Researcher: How does a nanobody grip a surface where charged and polar side chains sit among aromatic rings, a methionine and exposed backbone? That is the problem at this site on the bacterial motility quorum-sensing regulator MqsR.

The target is: MEKRRAHYDLRAIQAQMSTVAGLRMTVTARHDALRAGVSLQAAVSIIQTLDQTCFYKSMTTHRSHDVWQDVYHGSWRGRMLYIKFQQDATGYFTISFKDI

The starting nanobody, numbered sequentially along its chain, is: EVQLQASGGGLVQAGGSLRLSCAASGRTSSIYLMAWFRQAPGKEREFVTAINWKTDYSSYTDSVKGRFTISRDNAKNTVYLEMNSLKPEDTAVYYCATTELPVASRGFTPKNFQYWGQGTQVTVSS

Co-folded model of the target and the binder:
Amino acid sequence: MEKRRAHYDLRAIQAQMSTVAGLRMTVTARHDALRAGVSLQAAVSIIQTLDQTCFYKSMTTHRSHDVWQDVYHGSWRGRMLYIKFQQDATGYFTISFKDI
Amino acid sequence: EVQLQASGGGLVQAGGSLRLSCAASGRTSSIYLMAWFRQAPGKEREFVTAINWKTDYSSYTDSVKGRFTISRDNAKNTVYLEMNSLKPEDTAVYYCATTELPVASRGFTPKNFQYWGQGTQVTVSS
Repeated sequence: MEKRRAHYDLRAIQAQMSTVAGLRMTVTARHDALRAGVSLQAAVSIIQTLDQTCFYKSMTTHRSHDVWQDVYHGSWRGRMLYIKFQQDATGYFTISFKDI
Repeated sequence: EVQLQASGGGLVQAGGSLRLSCAASGRTSSIYLMAWFRQAPGKEREFVTAINWKTDYSSYTDSVKGRFTISRDNAKNTVYLEMNSLKPEDTAVYYCATTELPVASRGFTPKNFQYWGQGTQVTVSS
């Protein structure tokens, strides 16, 4: 499923992700960020600058129709970034962070 | 190579309304944001509002929130600015502009926008 409105409150995500530890990046997201030349500290900074005009879409996976993932676009050194957030019972995760 | 045509300016009394249009042509599929800026005499161009070309999410400078509304018509590659409750302080040349990349909230500055329309004058009399 996809929808054109954010599922999660971006300000709440940003409040949690004000530090590298708060990013809670999956292994894949961390590797992709570093491959894109984005340090984890720079990833914090990029996430802190997002606003609602950066929102792209919200989606669910084929396996879980009840779990929404919010996608934002960022920019870094003239390239567009694909940044995806998900929530569980303990908070928000950064599950994608890659250039496109 | 995006071409932008701004129109709809004019003279209106304080408290009145006006609608500006910005029509885009050329490589419009590359547009990420469409924005309105304005420049009053003797001042630098300042950000007014922006809209995401695909999602309709928007951002506004504080002085126009609740009075101005940005919208888009995908079929016409056109963005509109509905201006209500106009004040003499809104008097300016209004420019539309585009960028191909997302900008952060601190990045709504003229340097981050690649293509610009010619301005359209808005004059609000007391």

Modeller: The structures and effects described come from a prediction model, not measurement, and real binding may differ.

Researcher: Which direction does binding move with Y57D in CDR2?

Modeller: Sharply downward, by prediction. The binder's Y57 lies against target R5, Q52 and F55 and hydrogen-bonds to the backbone of A6. Aspartate probably lacks the reach and surface to do either, though the variant has no reliable pose to confirm this.

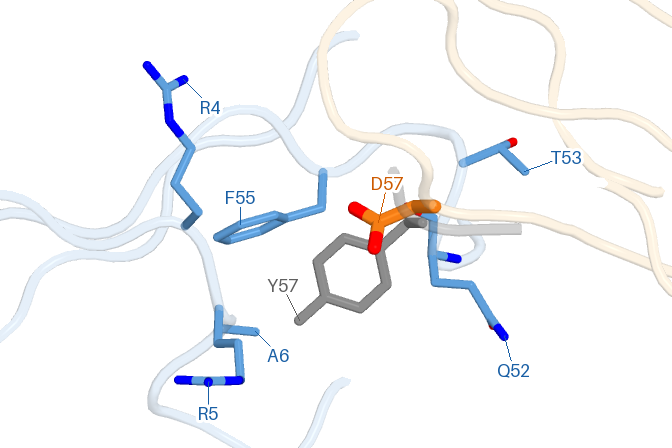
Y57D is shown with the old side chain gray, the new one orange, and target residues including R5, Q52 and F55 blue. In every panel, a dashed line is a polar contact in that particular model; the discussion ignores those that don't recur across predictions.

Researcher: Rate P102K in CDR3: helps, hurts, or neutral?

Modeller: It is predicted to hurt badly. The proline nestles against target H73, G74, S75 and M80, and its backbone hydrogen-bonds to S75. With lysine the placement becomes uncertain; a long, charged chain may suit this patch poorly and loosen the loop.

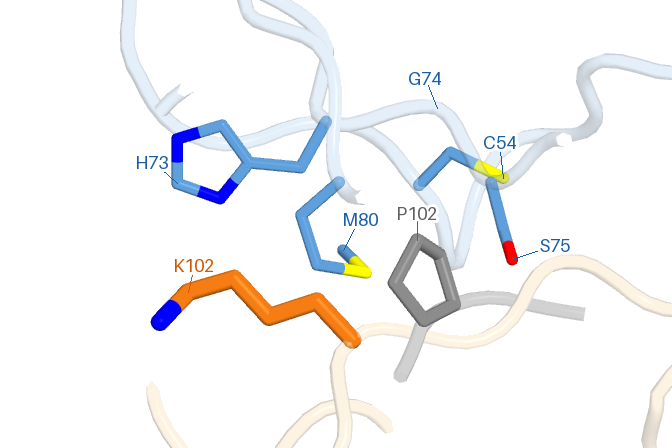
P102K is shown beside target H73, G74, S75 and M80.

Researcher: After Y32N/A50G, does the binder attach better?

Modeller: No, far less well in the model, with no dependable pose. In CDR1, Y32 rests on target H73 and M80 and hydrogen-bonds to H73 and the C54 backbone, whereas A50 in CDR2 only grazes target T53. Losing the tyrosine is the likelier cause, but the replacements are not separated.

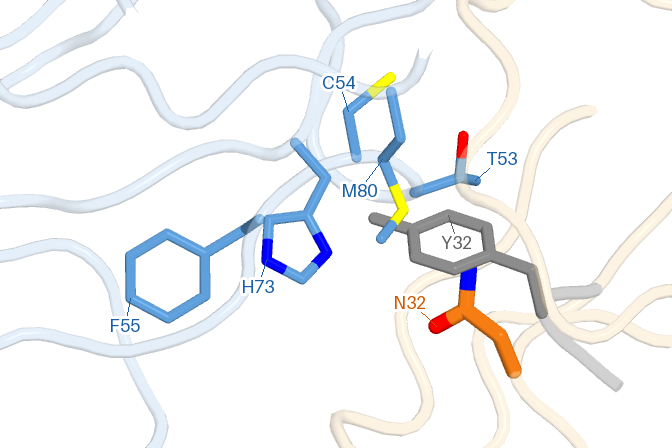
Y32N is shown with target C54, H73 and M80.

Researcher: Would dropping N52L from the panel mean missing a better binder?

Modeller: No, predicted binding declines steeply. N52 in CDR2 hydrogen-bonds to the backbone of target T53. The variant's contacts are unresolved, but leucine's side chain cannot make that bond and may leave a backbone group unpartnered.

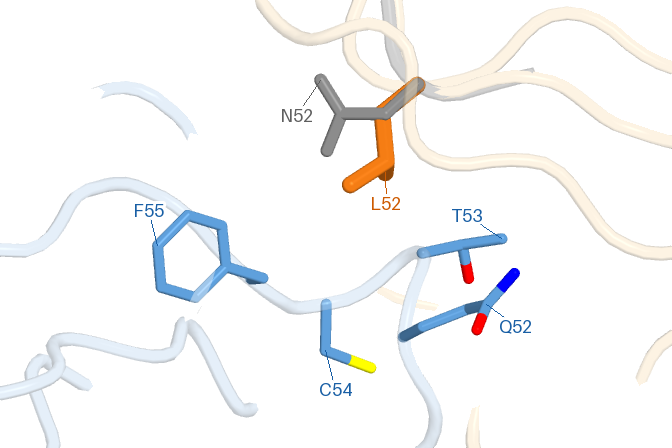
N52L is laid onto the earlier design's pose near target Q52, T53 and F55.

Researcher: Which way does binding go with T55I?

Modeller: Far downward, the model predicts, and no clear pose emerges. T55 in CDR2 touches target Y56 and hydrogen-bonds through its backbone to target R5. Isoleucine is similarly branched, so its extra bulk or missing hydroxyl may be responsible.

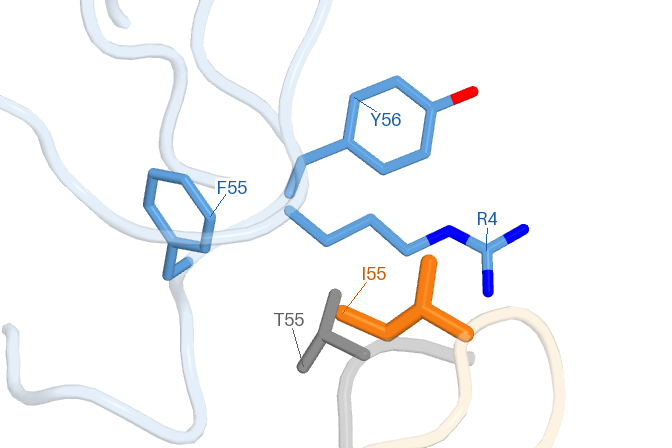
T55I is shown near target R4, F55 and Y56.

Researcher: Does S59G help, hurt, or do neither?

Modeller: It is expected to hurt. S59 in CDR2 only brushes target D51 and T53, and the variant cannot be placed reliably, so contacts do not explain the loss. Glycine may make the backbone too flexible.

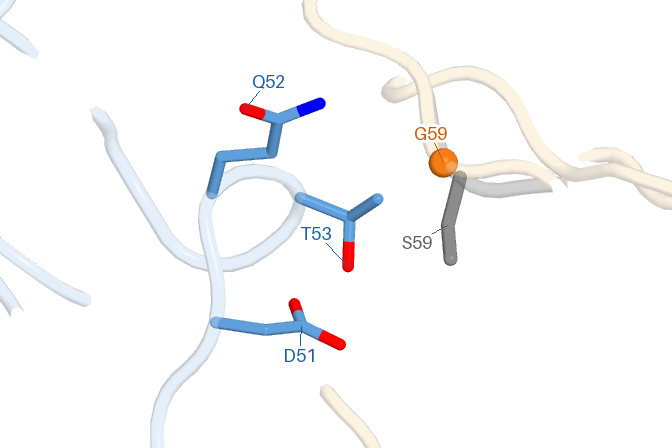
S59G is shown with target D51, Q52 and T53.

Researcher: Does P102E/S105H attach better?

Modeller: No, predicted attachment is much weaker, and the pose is uncertain. CDR3 gives up the proline that fits against target H73 and M80, while a bulky histidine replaces a serine skimming target T49 and D51. Together with P102K, this suggests that binder position 102 dislikes long, charged chains, though histidine could contribute.

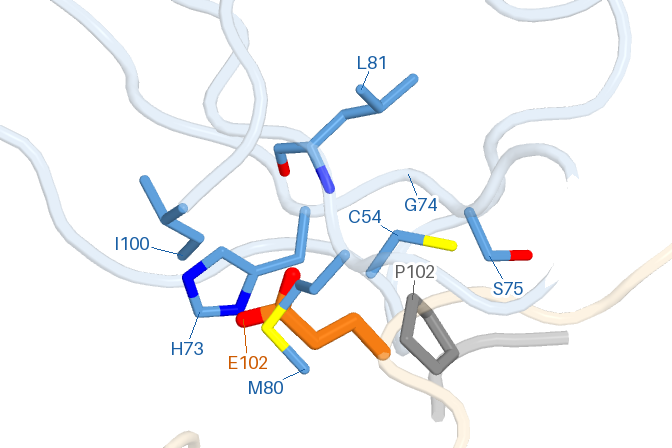
P102E is laid onto the earlier design's pose beside target H73, S75 and M80.

Researcher: If I leave out Y32K, do I miss a better binder?

Modeller: No, modelled binding declines. Lysine still reaches target M80 but loses the tyrosine's contacts with H73 and C54. Elsewhere, binder N52, S105 and F108 gain contacts with target F55, D51 and T53 respectively, while binder S58, L101 and A104 lose theirs with Q52, G78 and T49. The rearrangement apparently cannot replace a ring that both packs and hydrogen-bonds.

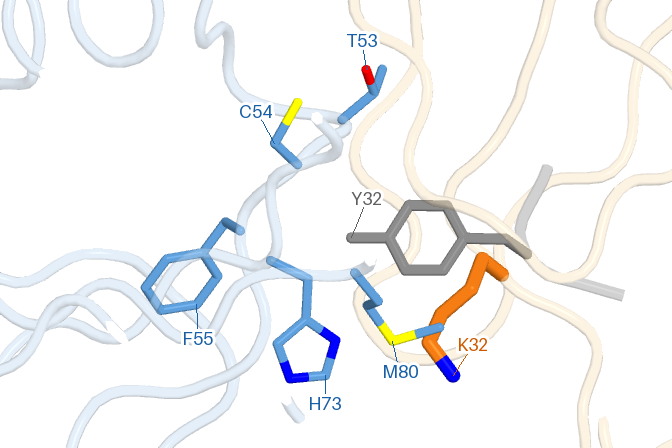
Y32K is shown beside target C54, H73 and M80.

Researcher: Where does N52D/Y57Q take binding?

Modeller: A long way down in the prediction, leaving no trustworthy pose. Aspartate cannot donate a hydrogen bond to the target's T53 backbone as asparagine can, and glutamine has no ring to lay against target R5 and F55. Either loss could matter.

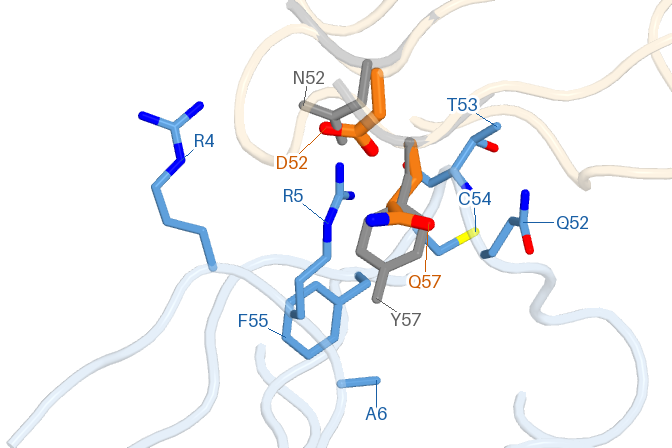
N52D/Y57Q is laid onto the earlier design's pose near target R5, T53 and F55.

Researcher: How do you rate N52I?

Modeller: It hurts predicted binding severely. As with leucine, the pose is unsettled and the side chain cannot bond to the target's T53 backbone. Both results point to a need for the polar amide.

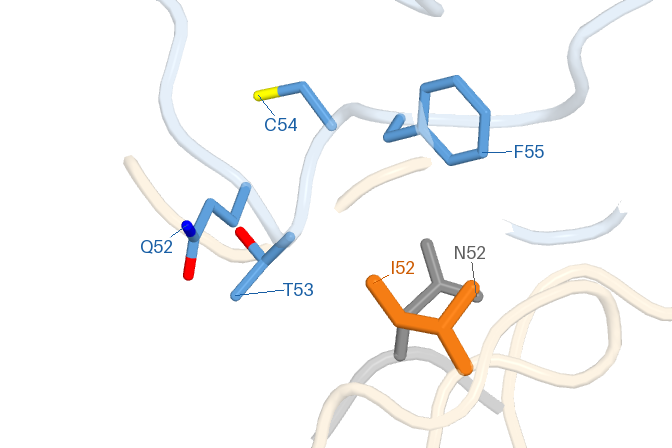
N52I is shown with target T53, C54 and F55.

Researcher: With D56E/L101M, does the binder attach better than the starting design?

Modeller: Yes, it is predicted to, and this becomes the best design so far. In CDR3, leucine touches target G78 and M80, whereas the more flexible methionine lies against R79 and M80. In CDR2, D56 grazes target R4, and E56 has no lasting contact. Binder P102 loses its backbone bond to target S75, but framework R72 is no longer close to the likewise positive target R4. Better packing or less repulsion could explain the gain; neither replacement is isolated.

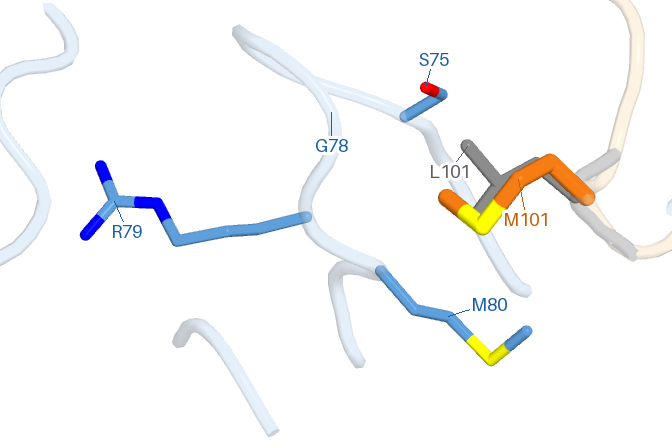
L101M is shown beside target G78, R79 and M80.

Researcher: Would skipping Y32K/P102T on that design cost me a better binder?

Modeller: No, computed binding falls. Threonine touches target C54 and H73, giving up proline's contacts with G74 and M80, and lysine holds nothing steadily. Binder M101 picks up target G78, but that seems too little to offset losing both rings around H73 and M80.

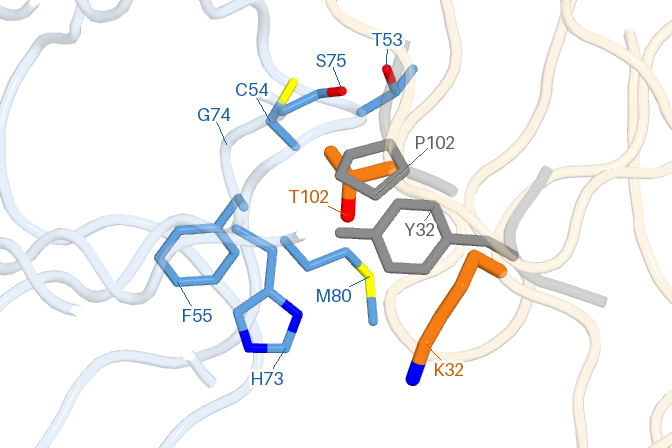
Y32K/P102T is shown with target C54, H73, G74 and M80.

Researcher: Which direction does binding move with K54R/S105A?

Modeller: Upward in the prediction, so both replacements are carried forward. In CDR2, arginine keeps lysine's backbone bond to target R4, adds packing against R4 and Y56, and hydrogen-bonds to the target's Y56 backbone. Its broad guanidinium group may repay the cost of sitting near another positive charge. Binder position 105 keeps a backbone-to-backbone bond with target T49, so arginine is the likelier contributor, though that is unproven.

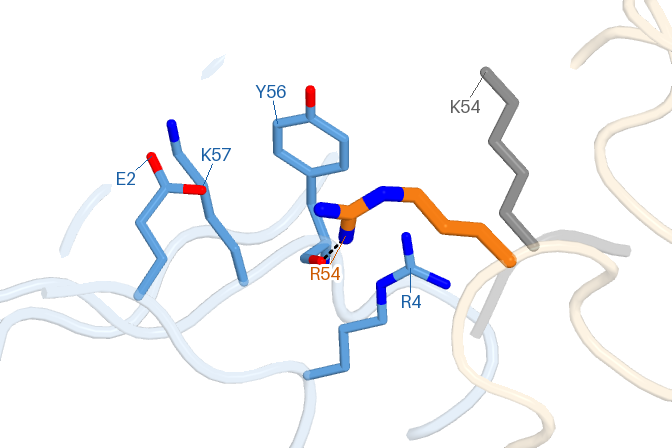
K54R is shown near target R4, Y56 and K57.

Researcher: Rate A104G in CDR3: helps, hurts, or neutral?

Modeller: It helps predicted binding and joins the best design so far. Alanine rests on target T49, whereas glycine only skims T49, D51 and C54, so local packing does not explain the gain. Binder T55 recovers the backbone bond to target R5 seen at the start. Perhaps removing the methyl group lets the whole binder settle better.

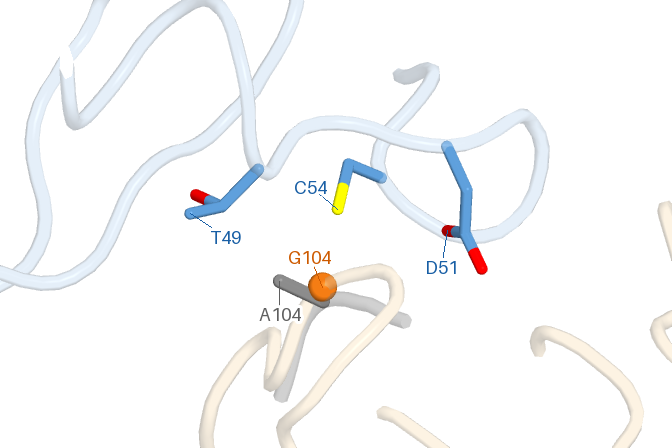
A104G is shown with target T49, D51 and C54.

Researcher: Does E56Y/A105S make it attach better?

Modeller: No, about as before in the model, so neither is kept. The binder's E56 now brushes target R5, and tyrosine there finds no stable partner. Serine keeps the backbone bond with target T49 and adds one from its hydroxyl, while binder N52 loses packing against target T53. These small changes may cancel.

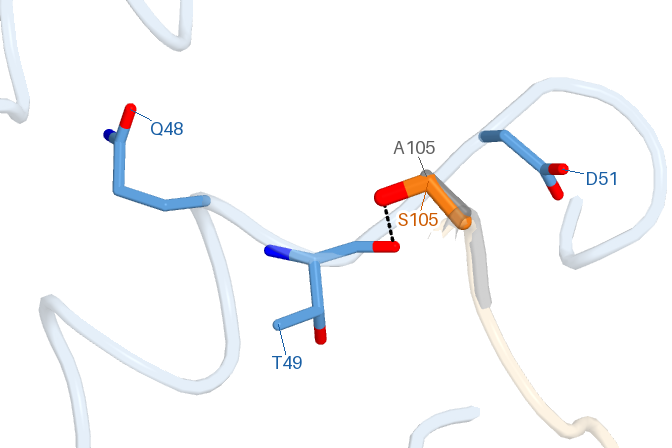
A105S is shown beside target Q48, T49 and D51.

Researcher: Would I miss a better binder by omitting R54Y?

Modeller: No, it is predicted to bind about the same, and arginine stays. Tyrosine preserves the backbone bond to target R4 and the packing on R4 and Y56. It sheds both the charge repulsion and the bond to the target's Y56 backbone, plausibly an even trade.

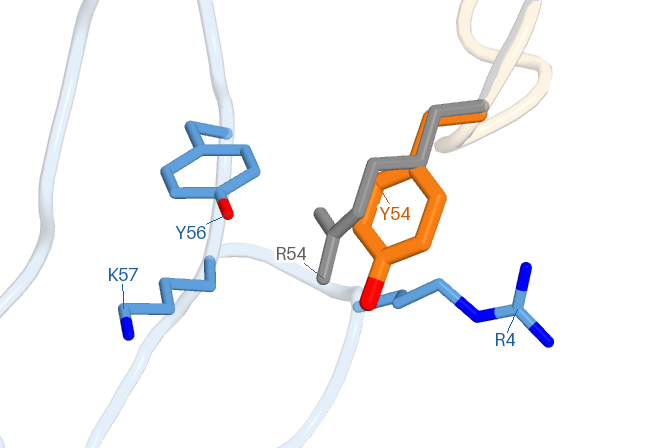
R54Y is shown with target R4, Y56 and K57.

Researcher: Which way does F108L in CDR3 move binding?

Modeller: Downward, by prediction. Phenylalanine lies against target D51, which leucine hardly reaches. Binder L33 and A105 gain packing on target T53 and D51 respectively, but apparently not enough to replace the larger ring.

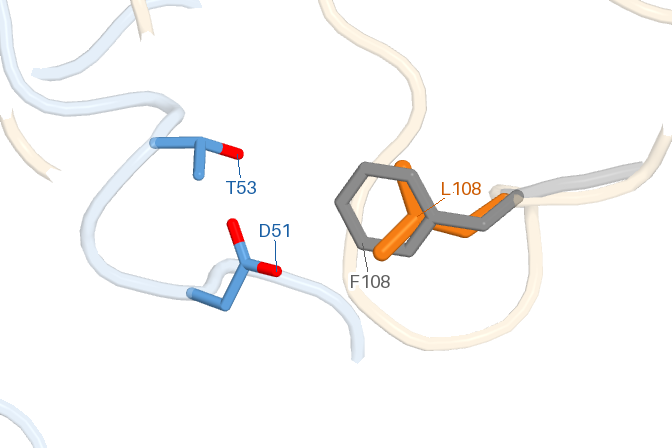
F108L is shown near target D51 and T53.

Researcher: Which design is best overall?

Modeller: The one carrying K54R/D56E/L101M/A104G/S105A. It is predicted to bind far better than the start, with a confidently modelled interface.

Its sequence is: EVQLQASGGGLVQAGGSLRLSCAASGRTSSIYLMAWFRQAPGKEREFVTAINWRTEYSSYTDSVKGRFTISRDNAKNTVYLEMNSLKPEDTAVYYCATTEMPVGARGFTPKNFQYWGQGTQVTVSS

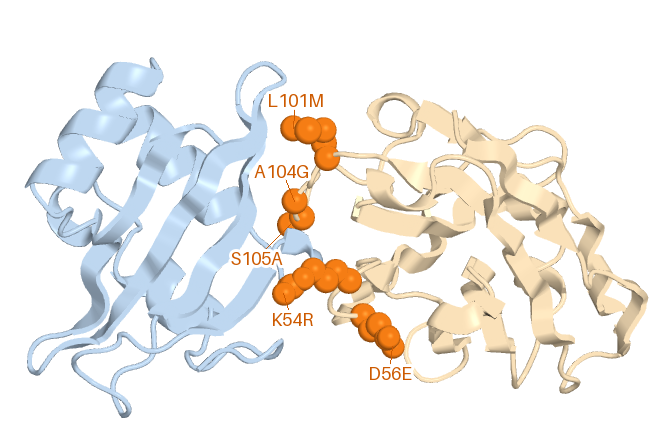
The whole final complex is shown with the target pale blue, the binder pale orange, and side chains that differ from the start as orange spheres.

Researcher: What does this target want from a binder?

Modeller: The predictions favor hydrogen bonds to its exposed backbone, surrounded by close packing. On the binder, that means tyrosines at 32 and 57, which do both jobs, an amide at 52, threonine at 55, and a broad side chain such as arginine or tyrosine at 54. S58 adds a backbone bond to target Q52.

In CDR3 they favor proline at 102 against target H73 and M80, glycine at 104, a small residue at 105 and phenylalanine at 108. Methionine at 101 is supported only together with E56. They disfavor charged replacements at binder positions 32, 57 and 102, larger aliphatic chains at 52 and 55, and glycine at 59.